A binder for this site has to hold a surface made largely of β-strands, where exposed backbone groups and charged side chains lie beside hydrophobic patches. Polar groups that lose their water need new partners, while nonpolar ones need a close fit. The target was a C2H2-type domain-containing protein from Actinoplanes, possibly a single domain of it, and the binder was a nanobody. All structures and outcomes here were computed, and none was tested by experiment.

Target sequence: MREAVVPYDCADCGHDATAAFGELLLHGRLHWSLSHACAAGPIEACGRDESPTGLRQALLDQCGTYHLRLLSGDHVRVMKVLRDRGTSLRDIPAAVAALRDPGLPGTEAELRLLATHLAAIGATVRLERPG

Starting nanobody: EVQLAESGGGLVEPGGSLRLSCAASGRIFSILEMGWGRQAPGKQRELVATINRDGSTNYVDSVKGRFTISRDNAKNTVYLQMNSLKPEDTAVYYCNAVILLGPSRAALSWGQGTQVTVSS

Here is the predicted structure of the unmutated complex.
């Protein structure tokens, strides 16, 4: 699991502390966590399905941007998968185009989830690591 | 700066109920989690209950079934409904929040606390 290090103001550790932000898949859903190790005990916030945008951007900046490539799959079914995961109708044409070339960008966890959903409709995909 | 304001503490008989409230105010980009901790005399502060942005909750075992945490996102307010109170629940209860101050700068804030006393 890759994690981003972000600035963290801790009442016990001071204004120069850090927290680790990460994403993972659990039971077919995206989970995120923000954790800080502290002498007063570990502190953790978490959530599901959608990561906070700034913390997600920290993952992309520090851990790199993954790309998911659609190698084959029914166009209409692919569009439905994207809509069902929350892509707006306005953005679907661009997301489908990006899936084909040069790959839809995102974090590792969110793209692995998308890959699972695309495989379930018979699509073939490739997850491409940064760099 | 973020401020957390607790209310609702007081004196109650064993078996009674109290509802604590806490409102967050100040320069907040977003709130990731709100919760309650407590500190009894001579003991370390312990987390009691938390509620995430998506509404999911966590409780320590000693309060499960008796306490209910809830959240009003429009008011940036968290509540703790405490039922079936016991003398061992006597403590200062502190509101807390894990927040974003900017897009990627996080913080933990605690309130000043409200006293809950469960006594005959």
């Amino acid at each position: 699991m890759r994690e981003a290090v972000v600035p963290y103001d801790c009442a016990d550790c001071g204004h120069d502390a850090t927290a680790a932000f990460g994403e993972l898949l659990l039971h077919g859903r995206l989970h995120w966590s923000l954790s800080h190790a502290c002498a007063a005990g570990p502190i953790e916030a978490c959530g599901r399905d959608e990561s906070p945008t700034g913390l997600r951007q920290a993952l992309l900046d520090q851990c790199g941007t993954y790309h998911l490539r659609l190698l084959s799959g029914d166009h209409v079914r692919v569009m439905k998968v994207l809509r069902d995961r929350g892509t707006s109708l306005r953005d679907i044409p661009a997301a489908v185009a990006a899936l084909r070339d040069p790959g839809l960008p995102g974090t590792e966890a969110e793209l692995r989830l998308l890959a699972t959903h695309l495989a379930a409709i018979g699509a073939t995909v490739r997850l491409e690591r940064p760099g | 700066e973020v401020q957390l304001a607790e209310s609702g503490g007081g004196l109650v008989e064993p078996g009674g109920s109290l509802r604590l409230s806490c409102a967050a105010s100040g320069r907040i980009f977003s709130i990731l989690e709100m919760g309650w901790g407590r500190q009894a005399p001579g003991k370390q502060r312990e987390l009691v209950a938390t509620i995430n942005r998506d509404g999911s909750t966590n409780y320590v075992d000693s309060v499960k079934g008796r306490f209910t945490i809830s959240r009003d996102n429009a008011k940036n307010t968290v509540y703790l409904q405490m039922n079936s109170l016991k003398p061992e629940d006597t403590a200062v209860y502190y509101c807390n929040a894990v927040i974003l101050l900017g897009p990627s700068r996080a913080a933990l804030s605690w309130g000043q606390g409200t006293q809950v006393t469960v006594s005959s």

Numbering runs sequentially along each chain rather than following an antibody scheme. At the start, the binder's CDR3 paired backbone to backbone with the target strand around Pro7 and Asp9, CDR1 rested on target Trp32, Ala45 and Pro52, and CDR2 reached target Cys46, Arg48 and Pro52. Every change was in the binder, and each variant was made from and compared with the best design so far, the current lead.

The first variant was L108N, in CDR3, where leucine lay against target Ile43 and paired its backbone with Asp9. Predicted affinity increased greatly, and this became the current lead. Asn108 kept both interactions, added hydrogen bonds to target Tyr8 and the Ala11 backbone, and packed against Tyr8 and Cys10. Its amide probably satisfied polar groups that leucine could only cover.

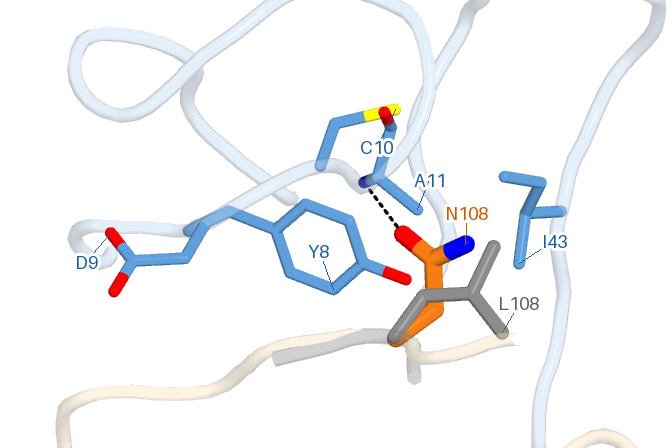
L108N near target Tyr8, Asp9, Cys10, Ala11 and Ile43, with the old side chain gray, the new one orange and target residues blue. Dashes in these pictures mark polar contacts in a single prediction; some don't hold up in repeat predictions, and the text doesn't count them.

R105Y replaced a CDR3 arginine that lay on target Pro7, formed a salt bridge with Asp9 and hydrogen-bonded to the His15 backbone. Predicted binding was much weaker. The variant could not be placed reliably on the target, plausibly because tyrosine lacks the positive charge that complemented Asp9.

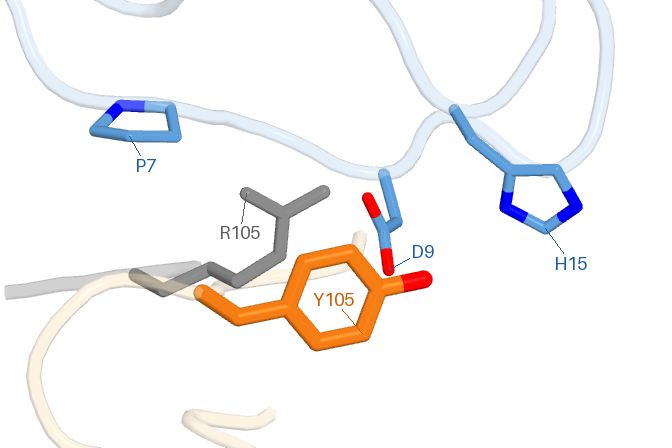
R105Y laid onto the earlier pose, with target Pro7, Asp9 and His15.

V98L/N108L lengthened a CDR3 valine that touched target Ala45 and removed the asparagine bonded to target Tyr8, Asp9 and Ala11. The result was expected to be a far weaker binder. Leu98 still met Ala45 and binder Ser104 gained contact with target Val6, but Leu108 retained only packing on Ile43. Undoing the earlier gain could explain the loss, so the effect of Leu98 remained uncertain.

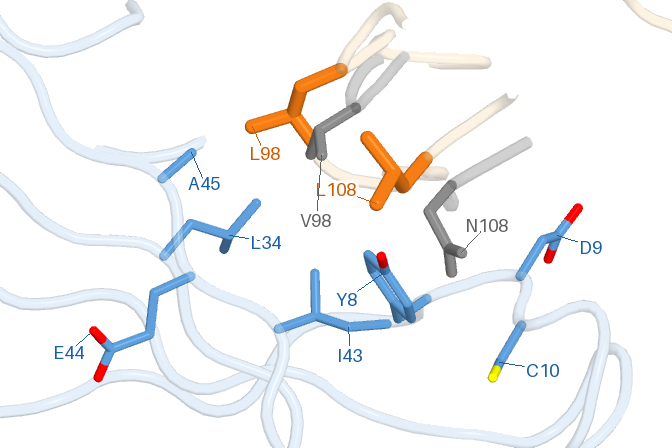
V98L/N108L with target Tyr8, Asp9, Ile43 and Ala45.

In CDR1, L32I rearranged a leucine that rested on target Pro52. Predicted affinity decreased sharply, and no dependable binding arrangement emerged. The two side chains are equally large and similarly hydrophobic, so shape was the likely issue: isoleucine branches closer to the backbone.

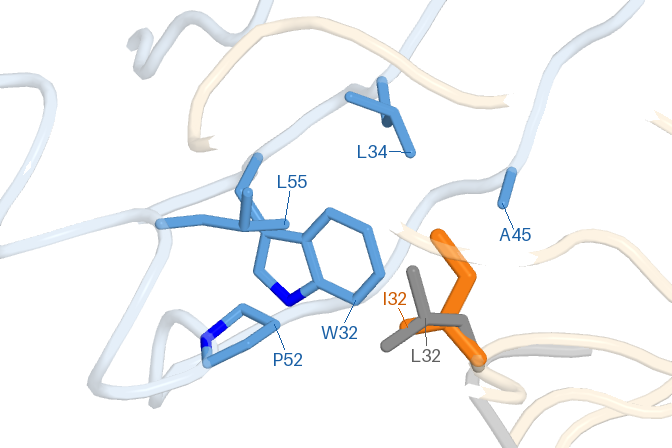
L32I overlaid on the earlier pose, near target Trp32, Ala45 and Pro52.

V98S put a small hydroxyl side chain in place of the valine against target Ala45. Binding was predicted to be far weaker, and the complex had no well-defined geometry. Serine probably left this nonpolar patch underfilled while bringing a polar group that needed a partner.

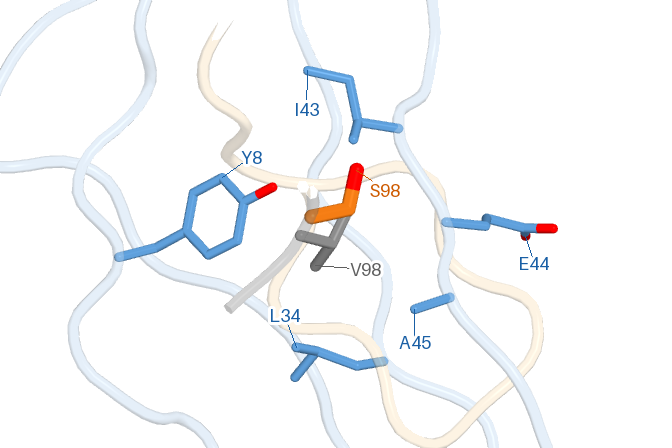
V98S superimposed on the earlier pose, with target Ile43, Glu44 and Ala45.

A107H enlarged a CDR3 alanine that sat against target Asp9. A large decrease in predicted affinity followed. His107 touched Asp9 and hydrogen-bonded to its backbone, but binder Leu101 lost contact with Asp9, and Asn108 lost its bond to target Tyr8. The ring apparently disturbed its neighbours, showing how a new hydrogen bond can come with a net loss.

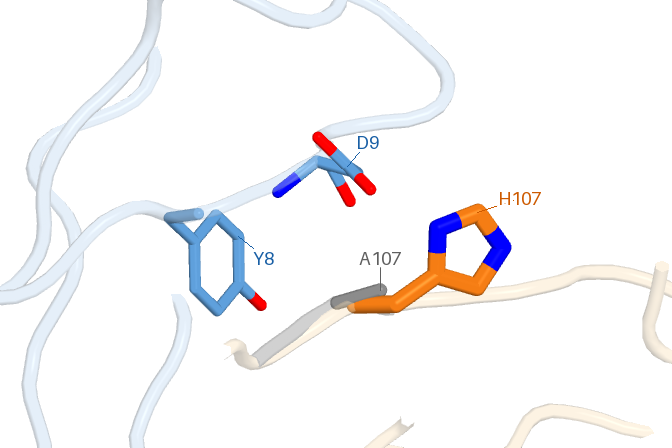
A107H beside target Tyr8 and Asp9.

N52L/P103D altered two light contacts, those of CDR2 Asn52 with target Cys46 and of CDR3 Pro103 with target Gly54 and Leu55. Predicted binding was weaker. Leu52 packed against Cys46 and binder Glu33 gained a bond to that residue's backbone, but Asp103 had no lasting partner and binder Leu101 left target Asp9. Replacing the rigid proline may have loosened CDR3, although the two changes could not be separated.

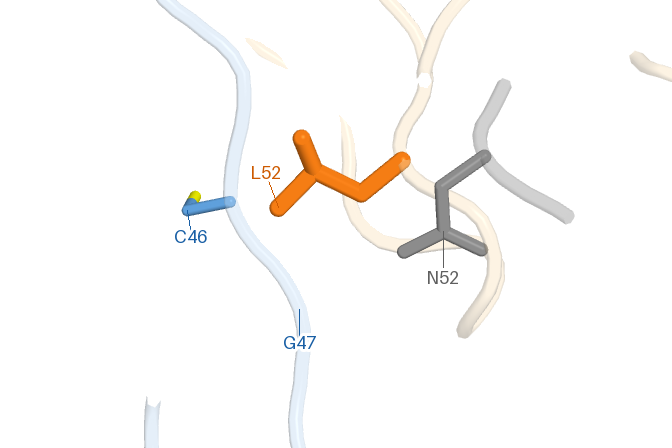
The N52L change beside target Cys46 and Gly47.

L32F placed an aromatic ring where the CDR1 leucine met target Pro52. This variant was expected to bind much more weakly, and its position on the target was uncertain. Together with L32I, it suggested that this spot selected for leucine's shape and that hydrophobicity alone was insufficient.

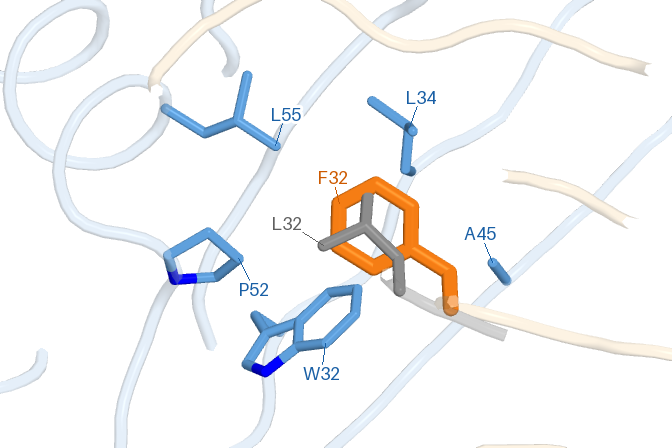
L32F among target Trp32, Leu34, Ala45, Pro52 and Leu55.

A107T/S109A changed the CDR3 alanine against target Asp9 and a serine that grazed target Ala11. Predicted affinity fell steeply, with no trustworthy model of the complex. Crowding by the branched threonine would agree with the histidine result, but the lost serine hydroxyl might also have mattered.

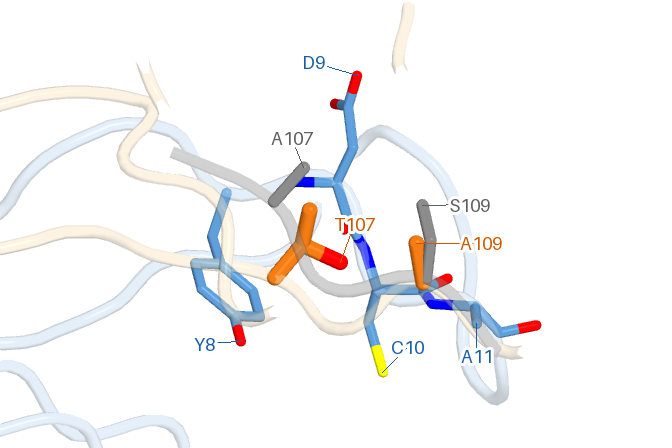
A107T/S109A laid onto the earlier pose, along target Tyr8, Asp9, Cys10 and Ala11.

E33D/A106F shortened a CDR1 glutamate that lay on target Ala45 and enlarged a CDR3 alanine that touched target Tyr8 and paired its backbone with Pro7 and Asp9. Much weaker binding was predicted, and the nanobody found no convincing placement. A phenyl ring might have obstructed the strand pairing, but either change could have been responsible.

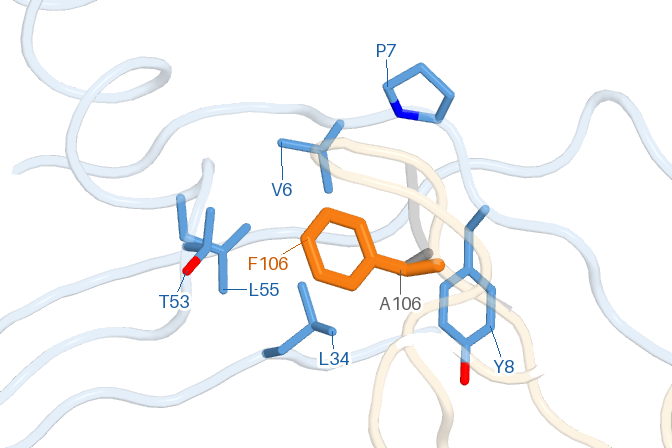
The A106F change near target Val6, Pro7, Tyr8 and Leu55.

P103L replaced the CDR3 proline that brushed target Gly54 and Leu55. Predicted affinity was essentially unchanged, and the current lead stayed. Leu103 packed against Gly54 without evident benefit. Proline's rigidity therefore seemed dispensable, so any harm from the earlier Asp103 more likely came from its charge or polarity.

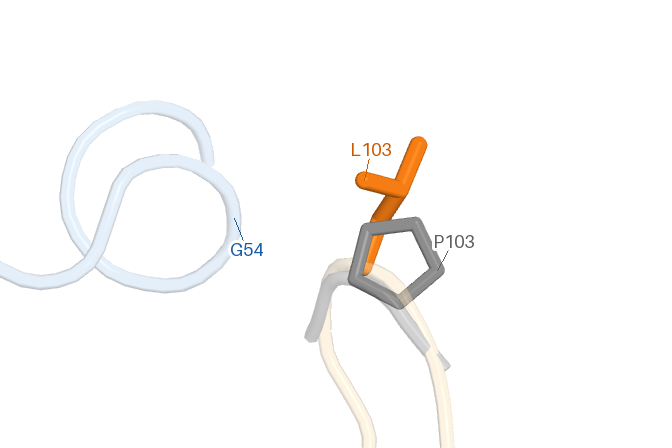
P103L beside target Gly54.

E33D was then made alone, taking one methylene from the glutamate on target Ala45. The variant was expected to be a much weaker binder and had no reliable bound arrangement. Lost reach may have mattered in this particular lead, though the contacts did not establish why. Because this change sufficed for a large loss, the earlier pair said little about Phe106.

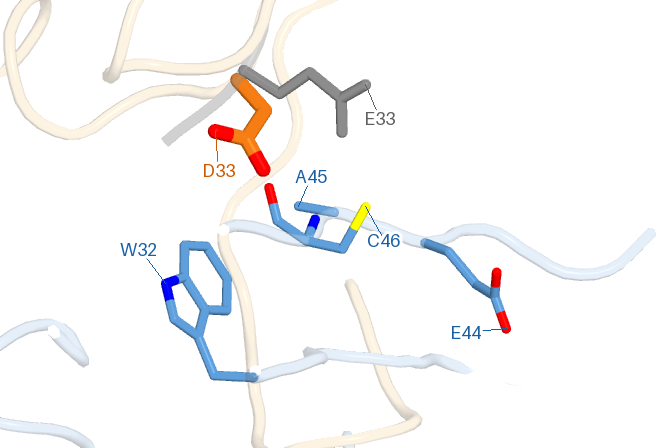
E33D overlaid on the earlier pose, with target Trp32, Glu44, Ala45 and Cys46.

S104T/A107G added a methyl group to a CDR3 serine that skimmed target Val6, Pro7, Gly54, Leu55 and Ala58, and removed one from the alanine against target Asp9. Predicted binding was stronger, and both changes entered the current lead. Thr104 settled against Ala58 on the target helix, while Gly107 only lightly met Tyr8 and Asp9. Better helix packing, more room along the strand, or both could have contributed.

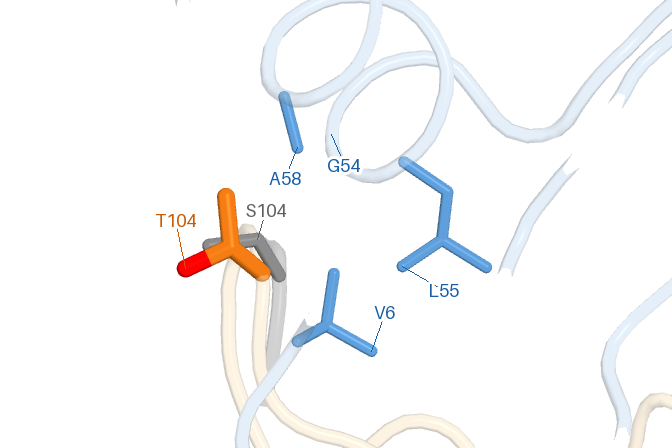
The S104T change near target Val6, Gly54, Leu55 and Ala58.

P103D/G107A changed the proline near target Gly54 and Leu55 and the glycine lightly touching target Tyr8 and Asp9. Predicted affinity decreased greatly. Asp103 stayed peripheral, Ala107 pressed on Asp9 again, and binder Leu32 gained contact with target Pro52. However, binder Leu101 lost Asp9, and Arg105 lost its bond to the target His15 backbone. Leu101 had let go in both Asp103 variants, which cast suspicion on the aspartate, although the restored methyl could have shared the blame.

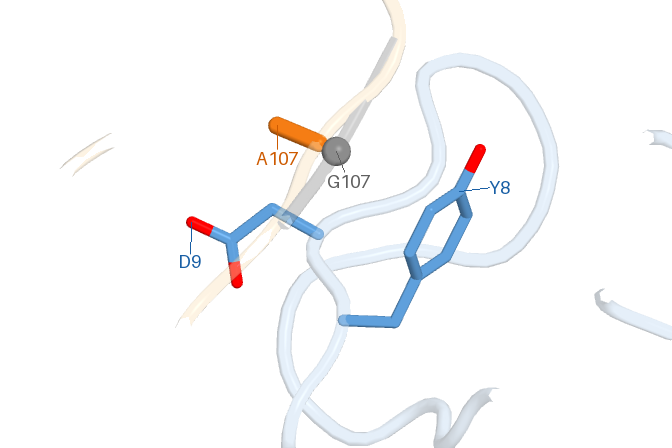
The G107A change beside target Tyr8 and Asp9.

V98I extended the CDR3 valine on target Ala45 by one carbon. This was expected to be a stronger binder and became the current lead. Ile98 covered both Ile43 and Ala45, binder Leu32 gained contact with Ala45, and binder Ser56 formed a hydrogen bond to target Arg48. Meanwhile, binder Glu33 eased away from Ala45 and Asn108 from Ile43. Isoleucine probably filled the hydrophobic patch more completely while keeping valine's branching near the backbone.

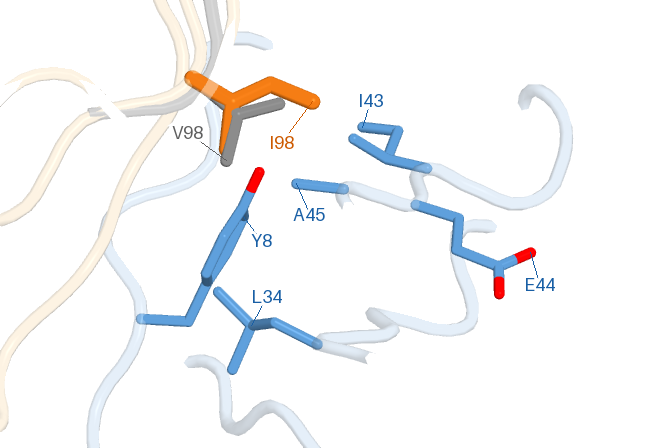
V98I with target Leu34, Ile43, Glu44 and Ala45.

I98R/L100I changed the isoleucine covering target Ile43 and Ala45, along with a CDR3 leucine against target Leu55. Predicted binding was far weaker, and no credible complex formed in the calculation. Burying arginine's charge on a nonpolar patch was a likely cost, consistent with the serine result, but Ile100 was not tested separately.

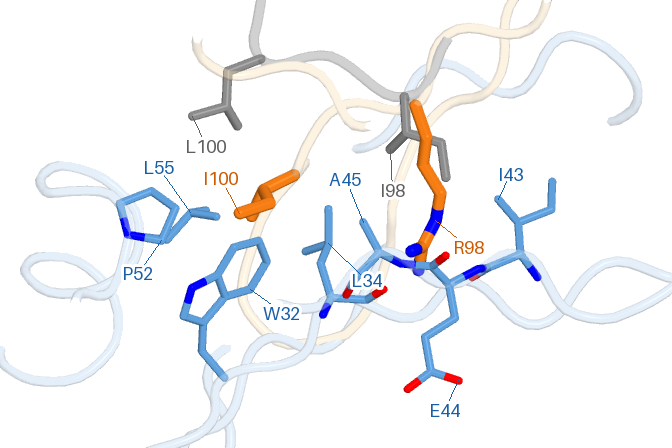
I98R/L100I superimposed on the earlier pose, near target Ile43, Ala45 and Leu55.

E33D/R53M shortened the CDR1 glutamate, by now only grazing target Glu44 and Ala45, and replaced a CDR2 arginine resting on target Pro52. Predicted affinity stayed about the same, so neither change was kept. Asp33 made the same light contacts, and Met53 lay against target Trp32. E33D had been very costly before, so either methionine compensated or the interface with Ile98 depended less on Glu33. A change's effect can depend on the rest of the design.

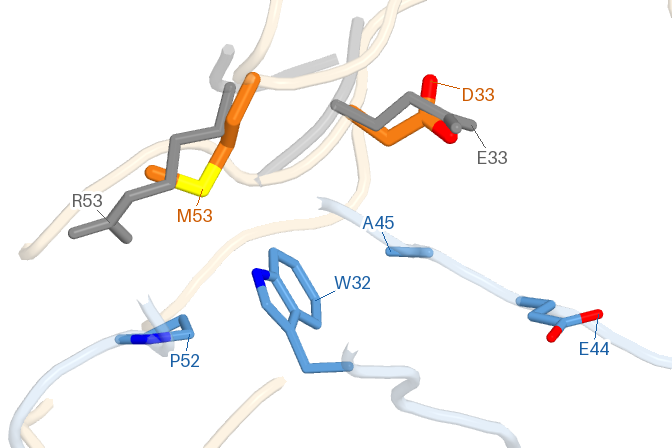
E33D/R53M with target Trp32, Glu44, Ala45 and Pro52.

The best design overall carried V98I/S104T/A107G/L108N, all in CDR3. It was predicted to bind far more strongly than the starting nanobody, with a confidently modelled interface.

Final nanobody: EVQLAESGGGLVEPGGSLRLSCAASGRIFSILEMGWGRQAPGKQRELVATINRDGSTNYVDSVKGRFTISRDNAKNTVYLQMNSLKPEDTAVYYCNAIILLGPTRAGNSWGQGTQVTVSS

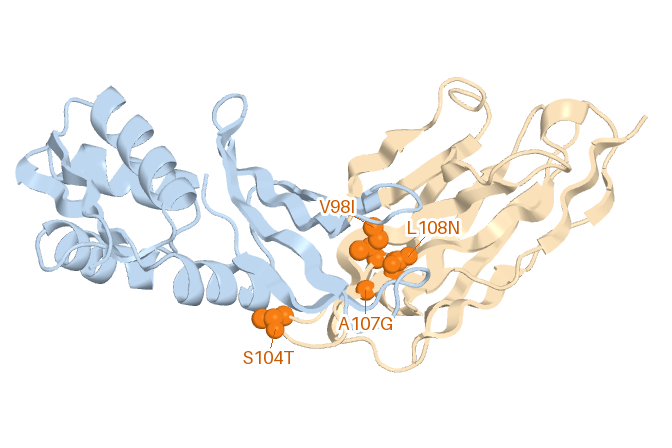
The final complex, with the target pale blue, the binder pale orange and the side chains that differ from the start as orange spheres.

For this target, the predictions favored a CDR3 that followed the strand from Pro7 to Ala11. Binder Ala106 and Asn108 supplied the backbone pairing, the Asn108 amide added hydrogen bonds, and Arg105 provided a positive charge for target Asp9, which Leu101 also touched. Binder position 107 did best when small, with glycine favored together with Thr104 against the target helix.

The nonpolar surface favored closely fitted aliphatic side chains: binder Ile98 over target Ile43 and Ala45, and binder Leu32 against target Trp32 and Ala45. Binder Leu100 on target Leu55 and the CDR2 contacts, Asn52 with the target Cys46 backbone and Asp54 and Ser56 with target Arg48, completed the interface, though their individual worth was not established.

The predictions argued against losing Arg105 or Asn108, reshaping Leu32, adding bulk at binder position 107, or putting a polar side chain at 98. Aspartate at binder position 103 was suspect but never isolated, and shortening Glu33 was tolerated only in a later design that also carried Met53.